# Mutating a nanobody against Immunity protein 35

The target was Immunity protein 35 from Pseudonocardiaceae, possibly one domain of it.

Target sequence: MEVTRADAVERARTALQDHYGKDLHDDELGTVVVQEELVEEYPAAWLVPFASEHFIRTGDLNYALVPSVLLVPKDGSPAHYPPSAIPVVEYLENVASGRTQWLG

Starting nanobody, numbered sequentially along the chain: QVQLQESGGGLVQAGGSLRLSCAASGTISDFDIAGWYRQAPGKERELVAGINSYGIRFYADSVKGRFTISRDNAKNTVYLQMNSLKPEDTAVYYCAVLRVLGGDSRDRKVYWGQGTQVTVSS

Here is the predicted structure of the unmutated complex.
């Protein structure tokens, strides 16, 4: 059974707690939220964006998060940030074709 | 330092289209986030559209389905295609980019263009 959109959002939220704590809060950038409306589906994974609540409310780039996306593999592998060295679509295509394994 | 130059603004009739360009110059070829903002007289500047380094696009509700942000990394340029323009889209449009230095969110710089006027007549 593949990971659904709803499962991916929850897995992403859990992974963010490992970085931002159970409260999903950064002392400088504020509360972190998953942007469920911006989730994108790819053959091998869900691409799950997240942002600070402050940035969502104001659009102020000083409060934007980097990184701002988690990948949630459909095969149940751990959620992880995309590697910074290659475009995310290329990474996802490489995994789907068997050219590479998940790097997270 | 990064310098941003907007172009493509002007006067257009309602229902028309314009394409804004934001060319970056200087020593920086990458952005972590790029966005278009607008400010109408008497209003606060608002985010219109943004694109991150992963290609995730986001839009203000008022422009969804009408505006499209895109990016040409080879030219270090960000575009805003504006279709089905309405008089309420009249504003000065600004390009902005975020660059995070040092590998995390602790050291960051935001760069702004000077703005380009878009006027939509009824």
């Amino acid at each position: 059974m593949e990971v659904t959109r709803a499962d991916a959002v929850e897995r992403a939220r859990t992974a963010l707690q490992d970085h931002y704590g159970k409260d999903l809060h950064d002392d400088e950038l504020g509360t972190v939220v998953v942007q469920e409306e911006l989730v994108e589906e790819y053959p091998a994974a869900w691409l799950v964006p997240f942002a600070s609540e402050h940035f969502i409310r104001t659009g102020d780039l000083n409060y934007a998060l980097v990184p701002s996306v988690l990948l949630v593999p459909k095969d149940g592998s751990p959620a992880h940030y995309p590697p910074s060295a290659i475009p995310v679509v290329e990474y996802l295509e490489n995994v789907a074709s068997g050219r590479t394994q998940w790097l997270g | 330092q990064v310098q941003l130059q907007e172009s493509g603004g002007g006067l257009v009739q309602a229902g028309g289209s314009l394409r804004l360009s934001c060319a970056a110059s200087g020593t920086i070829s990458d952005f972590d986030i790029a966005g278009w903002y607008r400010q109408a007289p008497g209003k606060e500047r608002e985010l219109v559209a943004g694109i991150n380094s992963y290609g995730i696009r986001f839009y203000a509700d008022s422009v969804k389905g009408r505006f499209t942000i895109s990016r040409d990394n080879a030219k270090n340029t960000v575009y805003l295609q504006m279709n089905s323009l309405k008089p309420e889209d009249t504003a000065v449009y600004y390009c902005a980019v975020l660059r995070v230095l040092g590998g995390d969110s602790r050291d960051r710089k935001v760069y702004w263009g000077q703005g380009t006027q878009v006027t939509v007549s009824s």

Nothing was measured in a lab: every structure and outcome here is a computational prediction.

## 1. F58N and L98Y

Nanobody F58, in CDR2, rested against target F55, while L98, in CDR3, lay against target L61. The double mutant was predicted to bind far more loosely than the starting design, which remained the incumbent. No reliable pose emerged, so contacts could not explain the loss, and neither mutation could be singled out.

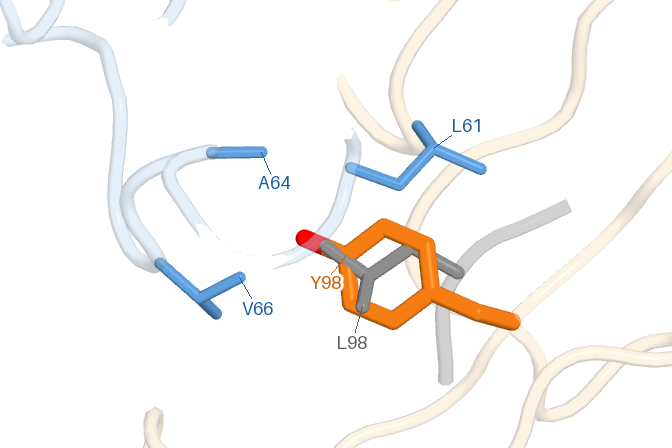
L98Y near target L61, A64 and V66, with the old side chain gray, the new one orange and target residues blue. Only one of the repeated predictions is pictured each time, with dashes for its possible hydrogen bonds; the text goes by what most predictions agree on, which may be fewer bonds.

## 2. Y54L

The ring of Y54, in CDR2, sat among target V69, P82 and V88. Replacing it with leucine was computed to be unfavorable. Leucine still reached all three residues, which suggests that this nonpolar patch was better covered by a broad aromatic ring than by a smaller, branched side chain.

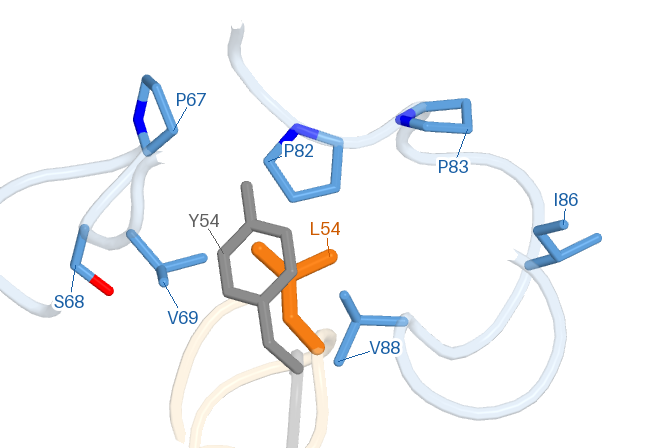
Y54L among target V69, P82 and V88.

## 3. I56S and R108M

CDR2's I56 touched target E40, L47 and P49. CDR3's R108 hydrogen-bonded to the backbone of target L61 and A64 and leaned on target N62. After both mutations, the complex was expected to form far less readily. The variant could not be placed with confidence, but serine offers little nonpolar surface and methionine cannot donate arginine's hydrogen bonds, so either could have contributed.

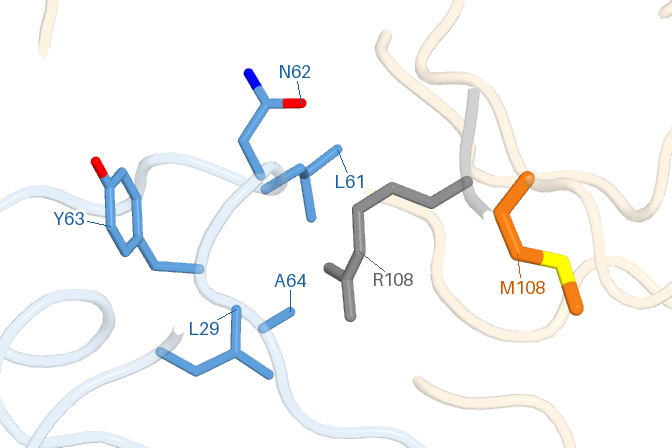
R108M near target L61, N62 and A64, with the variant laid onto the earlier design's pose.

## 4. I56V

This mutation removed one carbon from nanobody I56, the neighbor of target E40, L47 and P49. The variant was a stronger predicted binder and became the incumbent. Valine kept target P49, picked up target L38 and gave up the other two contacts. The shorter side chain may have fitted more comfortably, perhaps by keeping nonpolar atoms away from the target's charged E40.

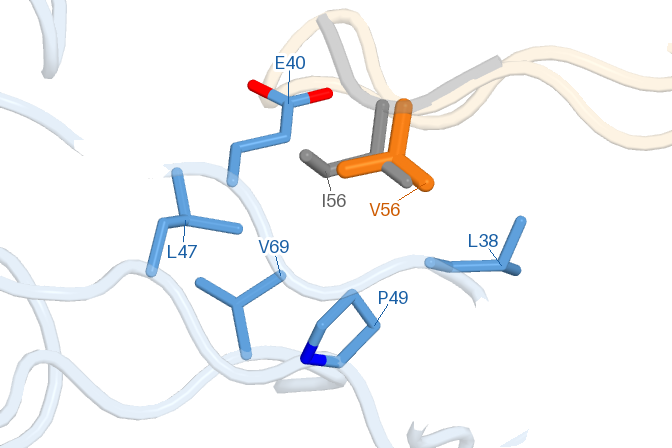
I56V beside target L38, E40, L47 and P49.

## 5. L98H and R108I

In the incumbent's CDR3, L98 met target L61, and R108 hydrogen-bonded to the target backbone at L61, N62 and A64. With these mutations, predicted binding weakened greatly. There was no trustworthy pose to inspect. Plausibly, a polar histidine suited the target's leucine poorly, or isoleucine's inability to make side-chain hydrogen bonds was costly.

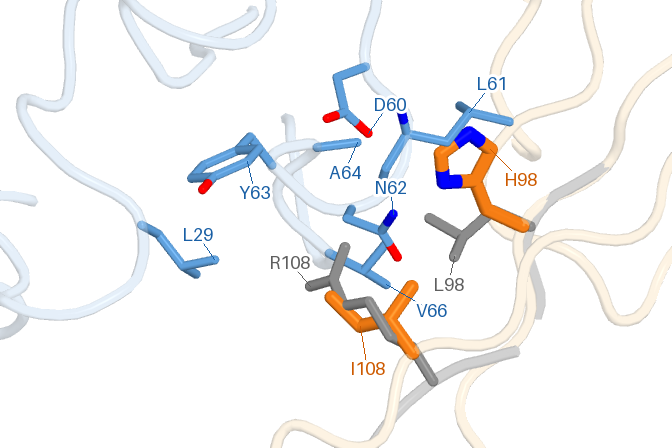
L98H and R108I near target L61, N62 and A64, superimposed on the earlier design's pose.

## 6. F58H

Here nanobody F58, the aromatic partner of target F55, was changed alone. The variant was modelled as binding more loosely than the incumbent. Histidine preserved the contact, but its ring is smaller and more polar, and probably made a poorer partner for the target's phenylalanine.

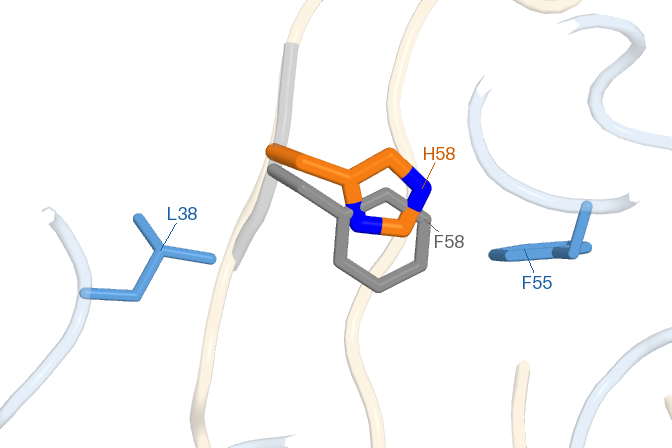
F58H beside target L38 and F55.

## 7. D32E and S105P

D32, in CDR1, lay against target V66, which S105, in CDR3, only grazed. The pair was predicted to be favorable, and both mutations joined I56V in the incumbent. The contacts were essentially unchanged and did not explain the gain. Glutamate's extra methylene might have suited the valine, or proline might have stiffened the loop, but neither mutation was tested alone.

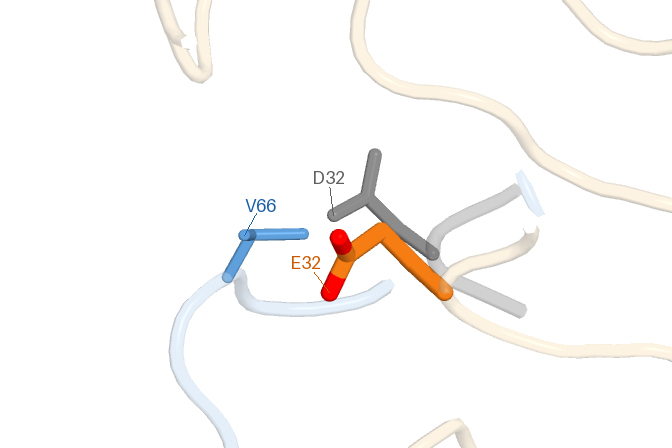
D32E next to target V66.

## 8. V56I and V97A

Nanobody V56 contacted target L38 and P49, while V97, in CDR3, just brushed target L61. The mutated nanobody was expected to form its complex less readily. Isoleucine added target E40 and L47, alanine stayed marginal, and framework Y37 gained packing against target G59. More contacts thus did not mean a better design. The result agreed with the earlier preference for valine at 56, although V97A may have shared the blame.

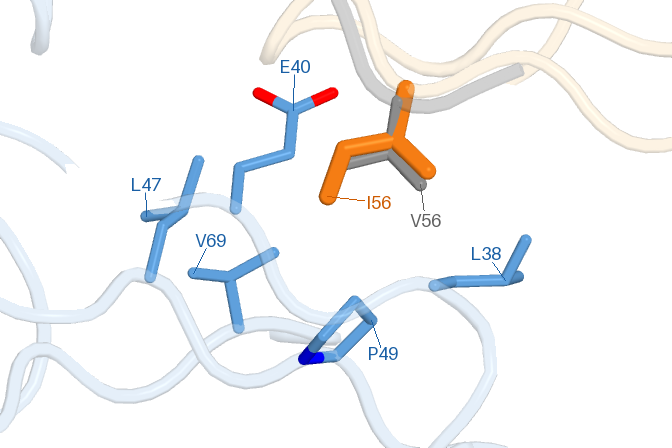
V56I among target L38, E40, L47 and P49.

## 9. V100A and R108S

CDR3's V100 rested on target V66, and R108 bonded to the target backbone at L61, N62 and A64. Compared with the incumbent, this was a far weaker predicted binder. Alanine scarcely reached the valine and serine held no lasting contact, although nanobody Y37 now met target L61. Shortening both side chains probably loosened CDR3's hold on this target loop.

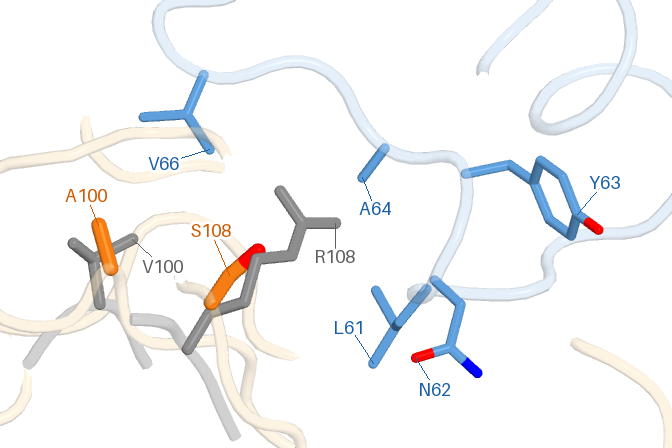
V100A and R108S beside target L61, N62, A64 and V66.

## 10. N52F and F58T

In CDR2, N52 hydrogen-bonded to target S68, and F58 lay against target F55. With both replaced, computed binding fell sharply. The new F52 touched target F55 and S68, while threonine made no stable contact. Nanobody Y54 gained hydrogen bonds to target S68 but left target P82, and nanobody Y37 settled against target G59. Apparently these rearrangements could not replace the original contacts.

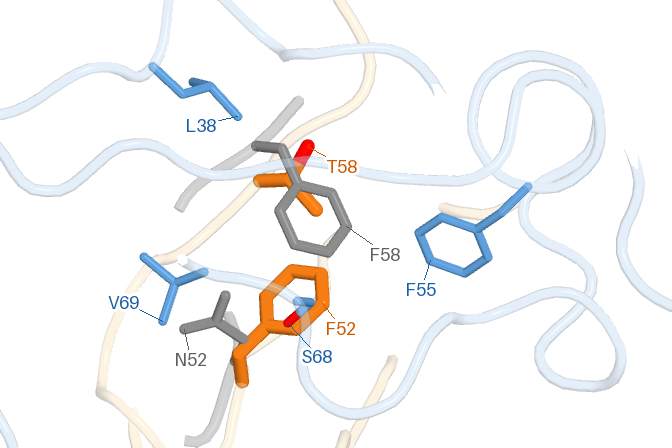
N52F and F58T near target F55 and S68.

## 11. Y54S and R108P

Nanobody Y54 covered target V69, P82 and V88, while nanobody R108 held the backbone of the target's L61 loop. The variant was predicted to bind much more loosely, and its placement was too uncertain to yield contacts. Serine lacks the ring's surface, and proline both removes hydrogen-bond donors and restricts the backbone, so either may have hurt.

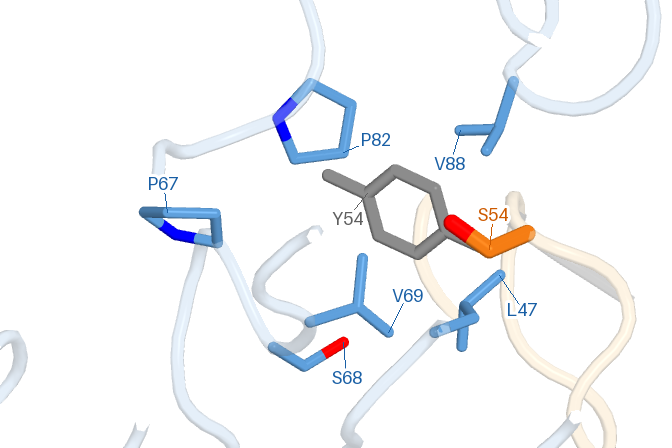
Y54S near target V69, P82 and V88.

## 12. Y54K and L98S

These mutations replaced the nanobody's tyrosine against target V69, P82 and V88, and its leucine against target L61. The computed effect was strongly unfavorable. No dependable pose was available, but putting charged or polar groups against two nonpolar patches would be expected to carry a cost, since such groups prefer to stay in water.

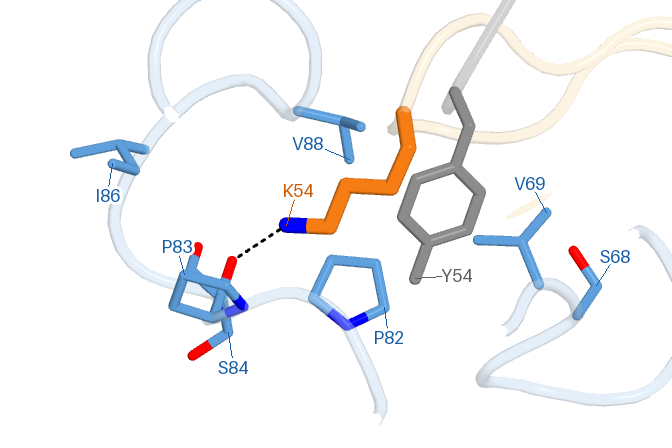
Y54K near target V69, P82 and V88.

## 13. E32I and L98V

Nanobody E32 touched target V66, and nanobody L98 touched target L61. The complex was predicted to form far less readily after these mutations. Both contacts survived, and nanobody Y37 gained packing against target G59 and L61, but nanobody R108 lost its hydrogen bond to target L61. That indirect loss may have mattered, as may valine's shorter reach or the removal of glutamate's charge.

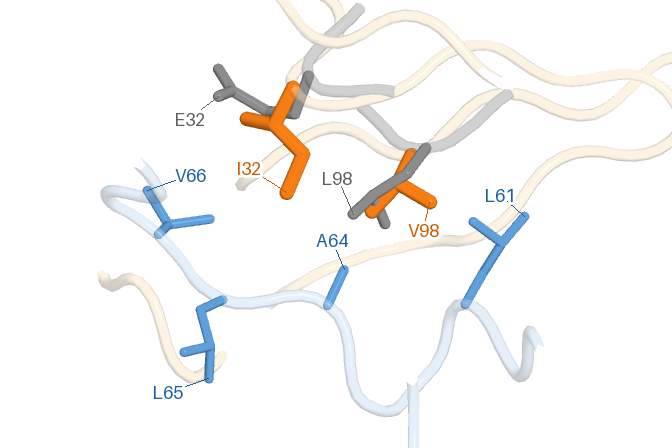
E32I and L98V beside target L61 and V66.

## 14. A34T and S53R

Neither A34, in CDR1, nor S53, in CDR2, made consistent contact with the target. The variant was a stronger predicted binder than the incumbent, and both mutations were carried forward. Arginine hydrogen-bonded to the backbone of target S84, while threonine remained without a steady partner. The long side chain's new bond was the likelier explanation, though an indirect contribution from A34T could not be excluded.

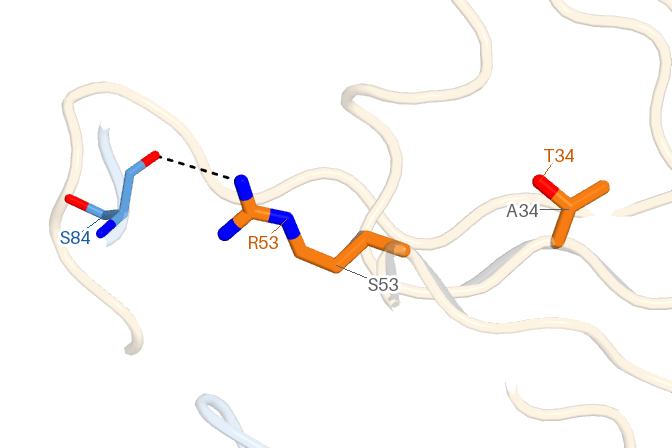
S53R and A34T, shown with target S84.

## 15. R53Q and V97D

The incumbent's R53 bonded to target S84, and its V97 grazed target L61. With these mutations, modelled binding weakened. Glutamine lost the bond, aspartate remained peripheral, and nanobody I33 lost a contact it had by then made with target F55. This fitted a useful role for arginine, although a new charge at 97 might also have disturbed the base of CDR3.

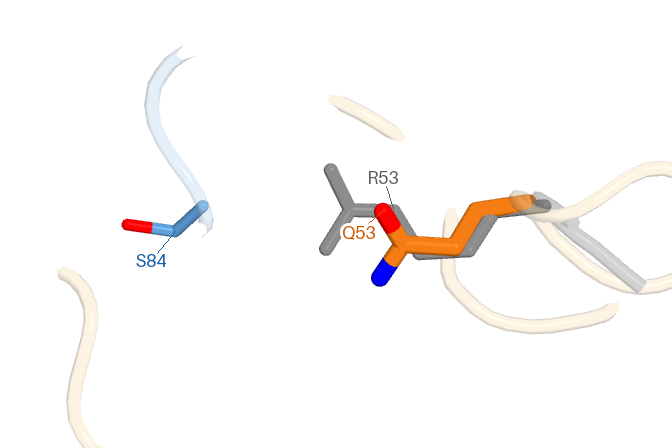
R53Q near target S84.

## 16. Y54M and V56R

Within CDR2, Y54 met target V69, P82 and V88, and V56 met target L38 and P49. The double mutant was expected to bind far more loosely. Methionine missed target P82, and arginine exchanged valine's packing for a salt bridge with target E40. Nanobody I33 and P105 also lost their contacts with target F55 and V66, respectively. The charge pair apparently could not repay so much lost nonpolar contact.

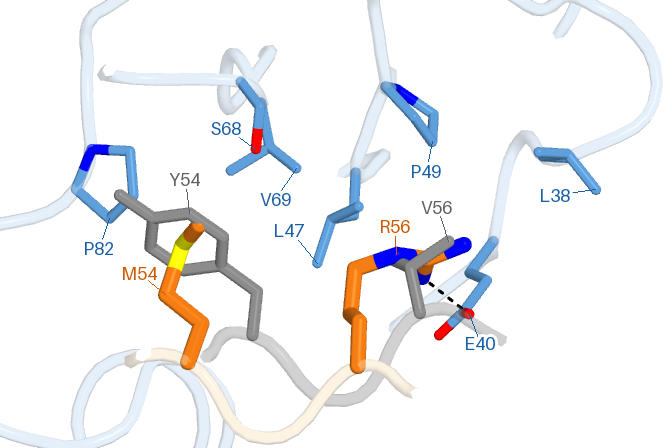
Y54M and V56R among target L38, E40, P49, V69 and P82.

## 17. A96V and R108L

In CDR3, A96 lightly touched target L61, and R108 bonded to the backbone of target L61 and A64. The prediction for the pair was unfavorable. Valine sat more fully against target L61, but leucine only skimmed that loop. Nanobody R106 gained salt bridges with target D26 and E28, while nanobody I33 left target F55. The new interactions may have cushioned the loss of the backbone bonds without making up for it.

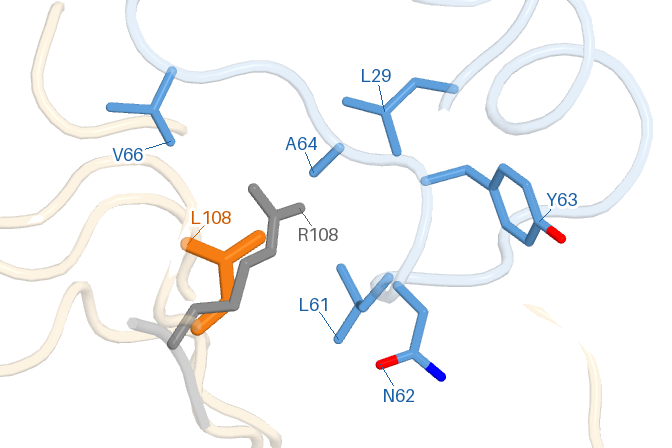
R108L beside target L61, A64 and V66.

## 18. I33W

CDR1's I33 contacted both F55 and L61 of the target. With tryptophan there, the complex was predicted to form less readily. The new ring reached both residues, but nanobody F58 lost its own contact with target F55, suggesting that the extra bulk crowded out a useful neighbor.

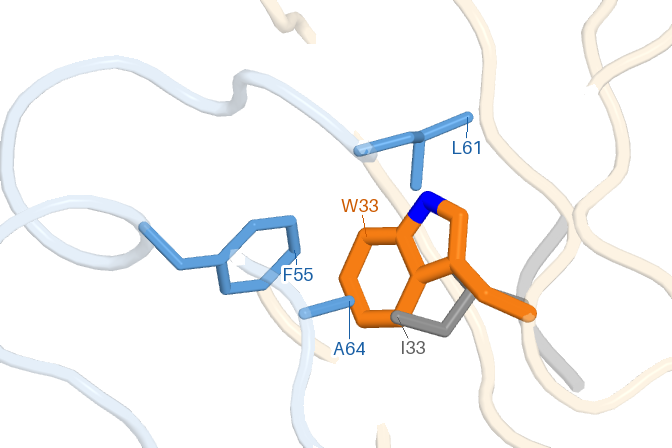
I33W beside target F55, L61 and A64.

## What the predictions favored

The best design was variant 14, carrying D32E, A34T, S53R, I56V and S105P. It was predicted to bind far better than the starting nanobody, with a confidently modelled interface.

Final sequence: QVQLQESGGGLVQAGGSLRLSCAASGTISDFEITGWYRQAPGKERELVAGINRYGVRFYADSVKGRFTISRDNAKNTVYLQMNSLKPEDTAVYYCAVLRVLGGDPRDRKVYWGQGTQVTVSS

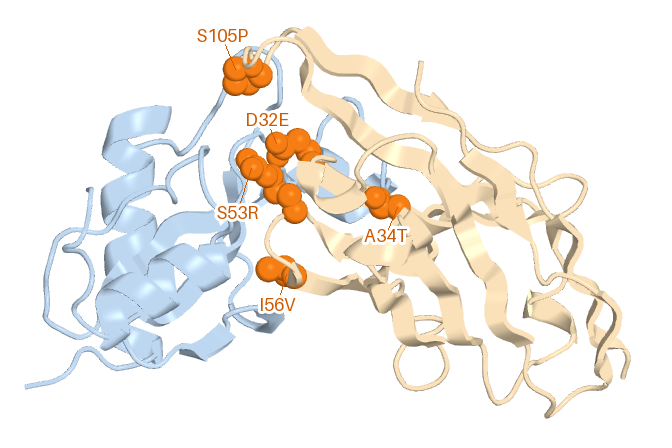
The final complex, with the target pale blue, the nanobody pale orange and side chains that differ from the start as orange spheres.

Along the target loop from G59 to V66, the predictions favored nonpolar packing combined with hydrogen bonds to the backbone. Nanobody I33, L98 and V110 gathered around target L61, and nanobody E32, V100 and P105 around target V66, while framework Y37 and L47 held target G59. Nanobody R108 supplied backbone bonds. Every variant replacing R108 or L98 fared worse, though each also carried a second mutation.

In CDR2, the predictions favored tyrosine at 54 for target V69, P82 and V88, a compact valine at 56 for target L38 and P49, and phenylalanine at 58 for target F55. Single mutations supported all three preferences. Arginine at 53, reaching the backbone of target S84, probably helped too.

The changes to avoid, by these predictions, were smaller or more polar replacements for the nanobody's two CDR2 contact rings, extra bulk at its positions 33 and 56, and trading established packing or backbone hydrogen bonds for new salt bridges.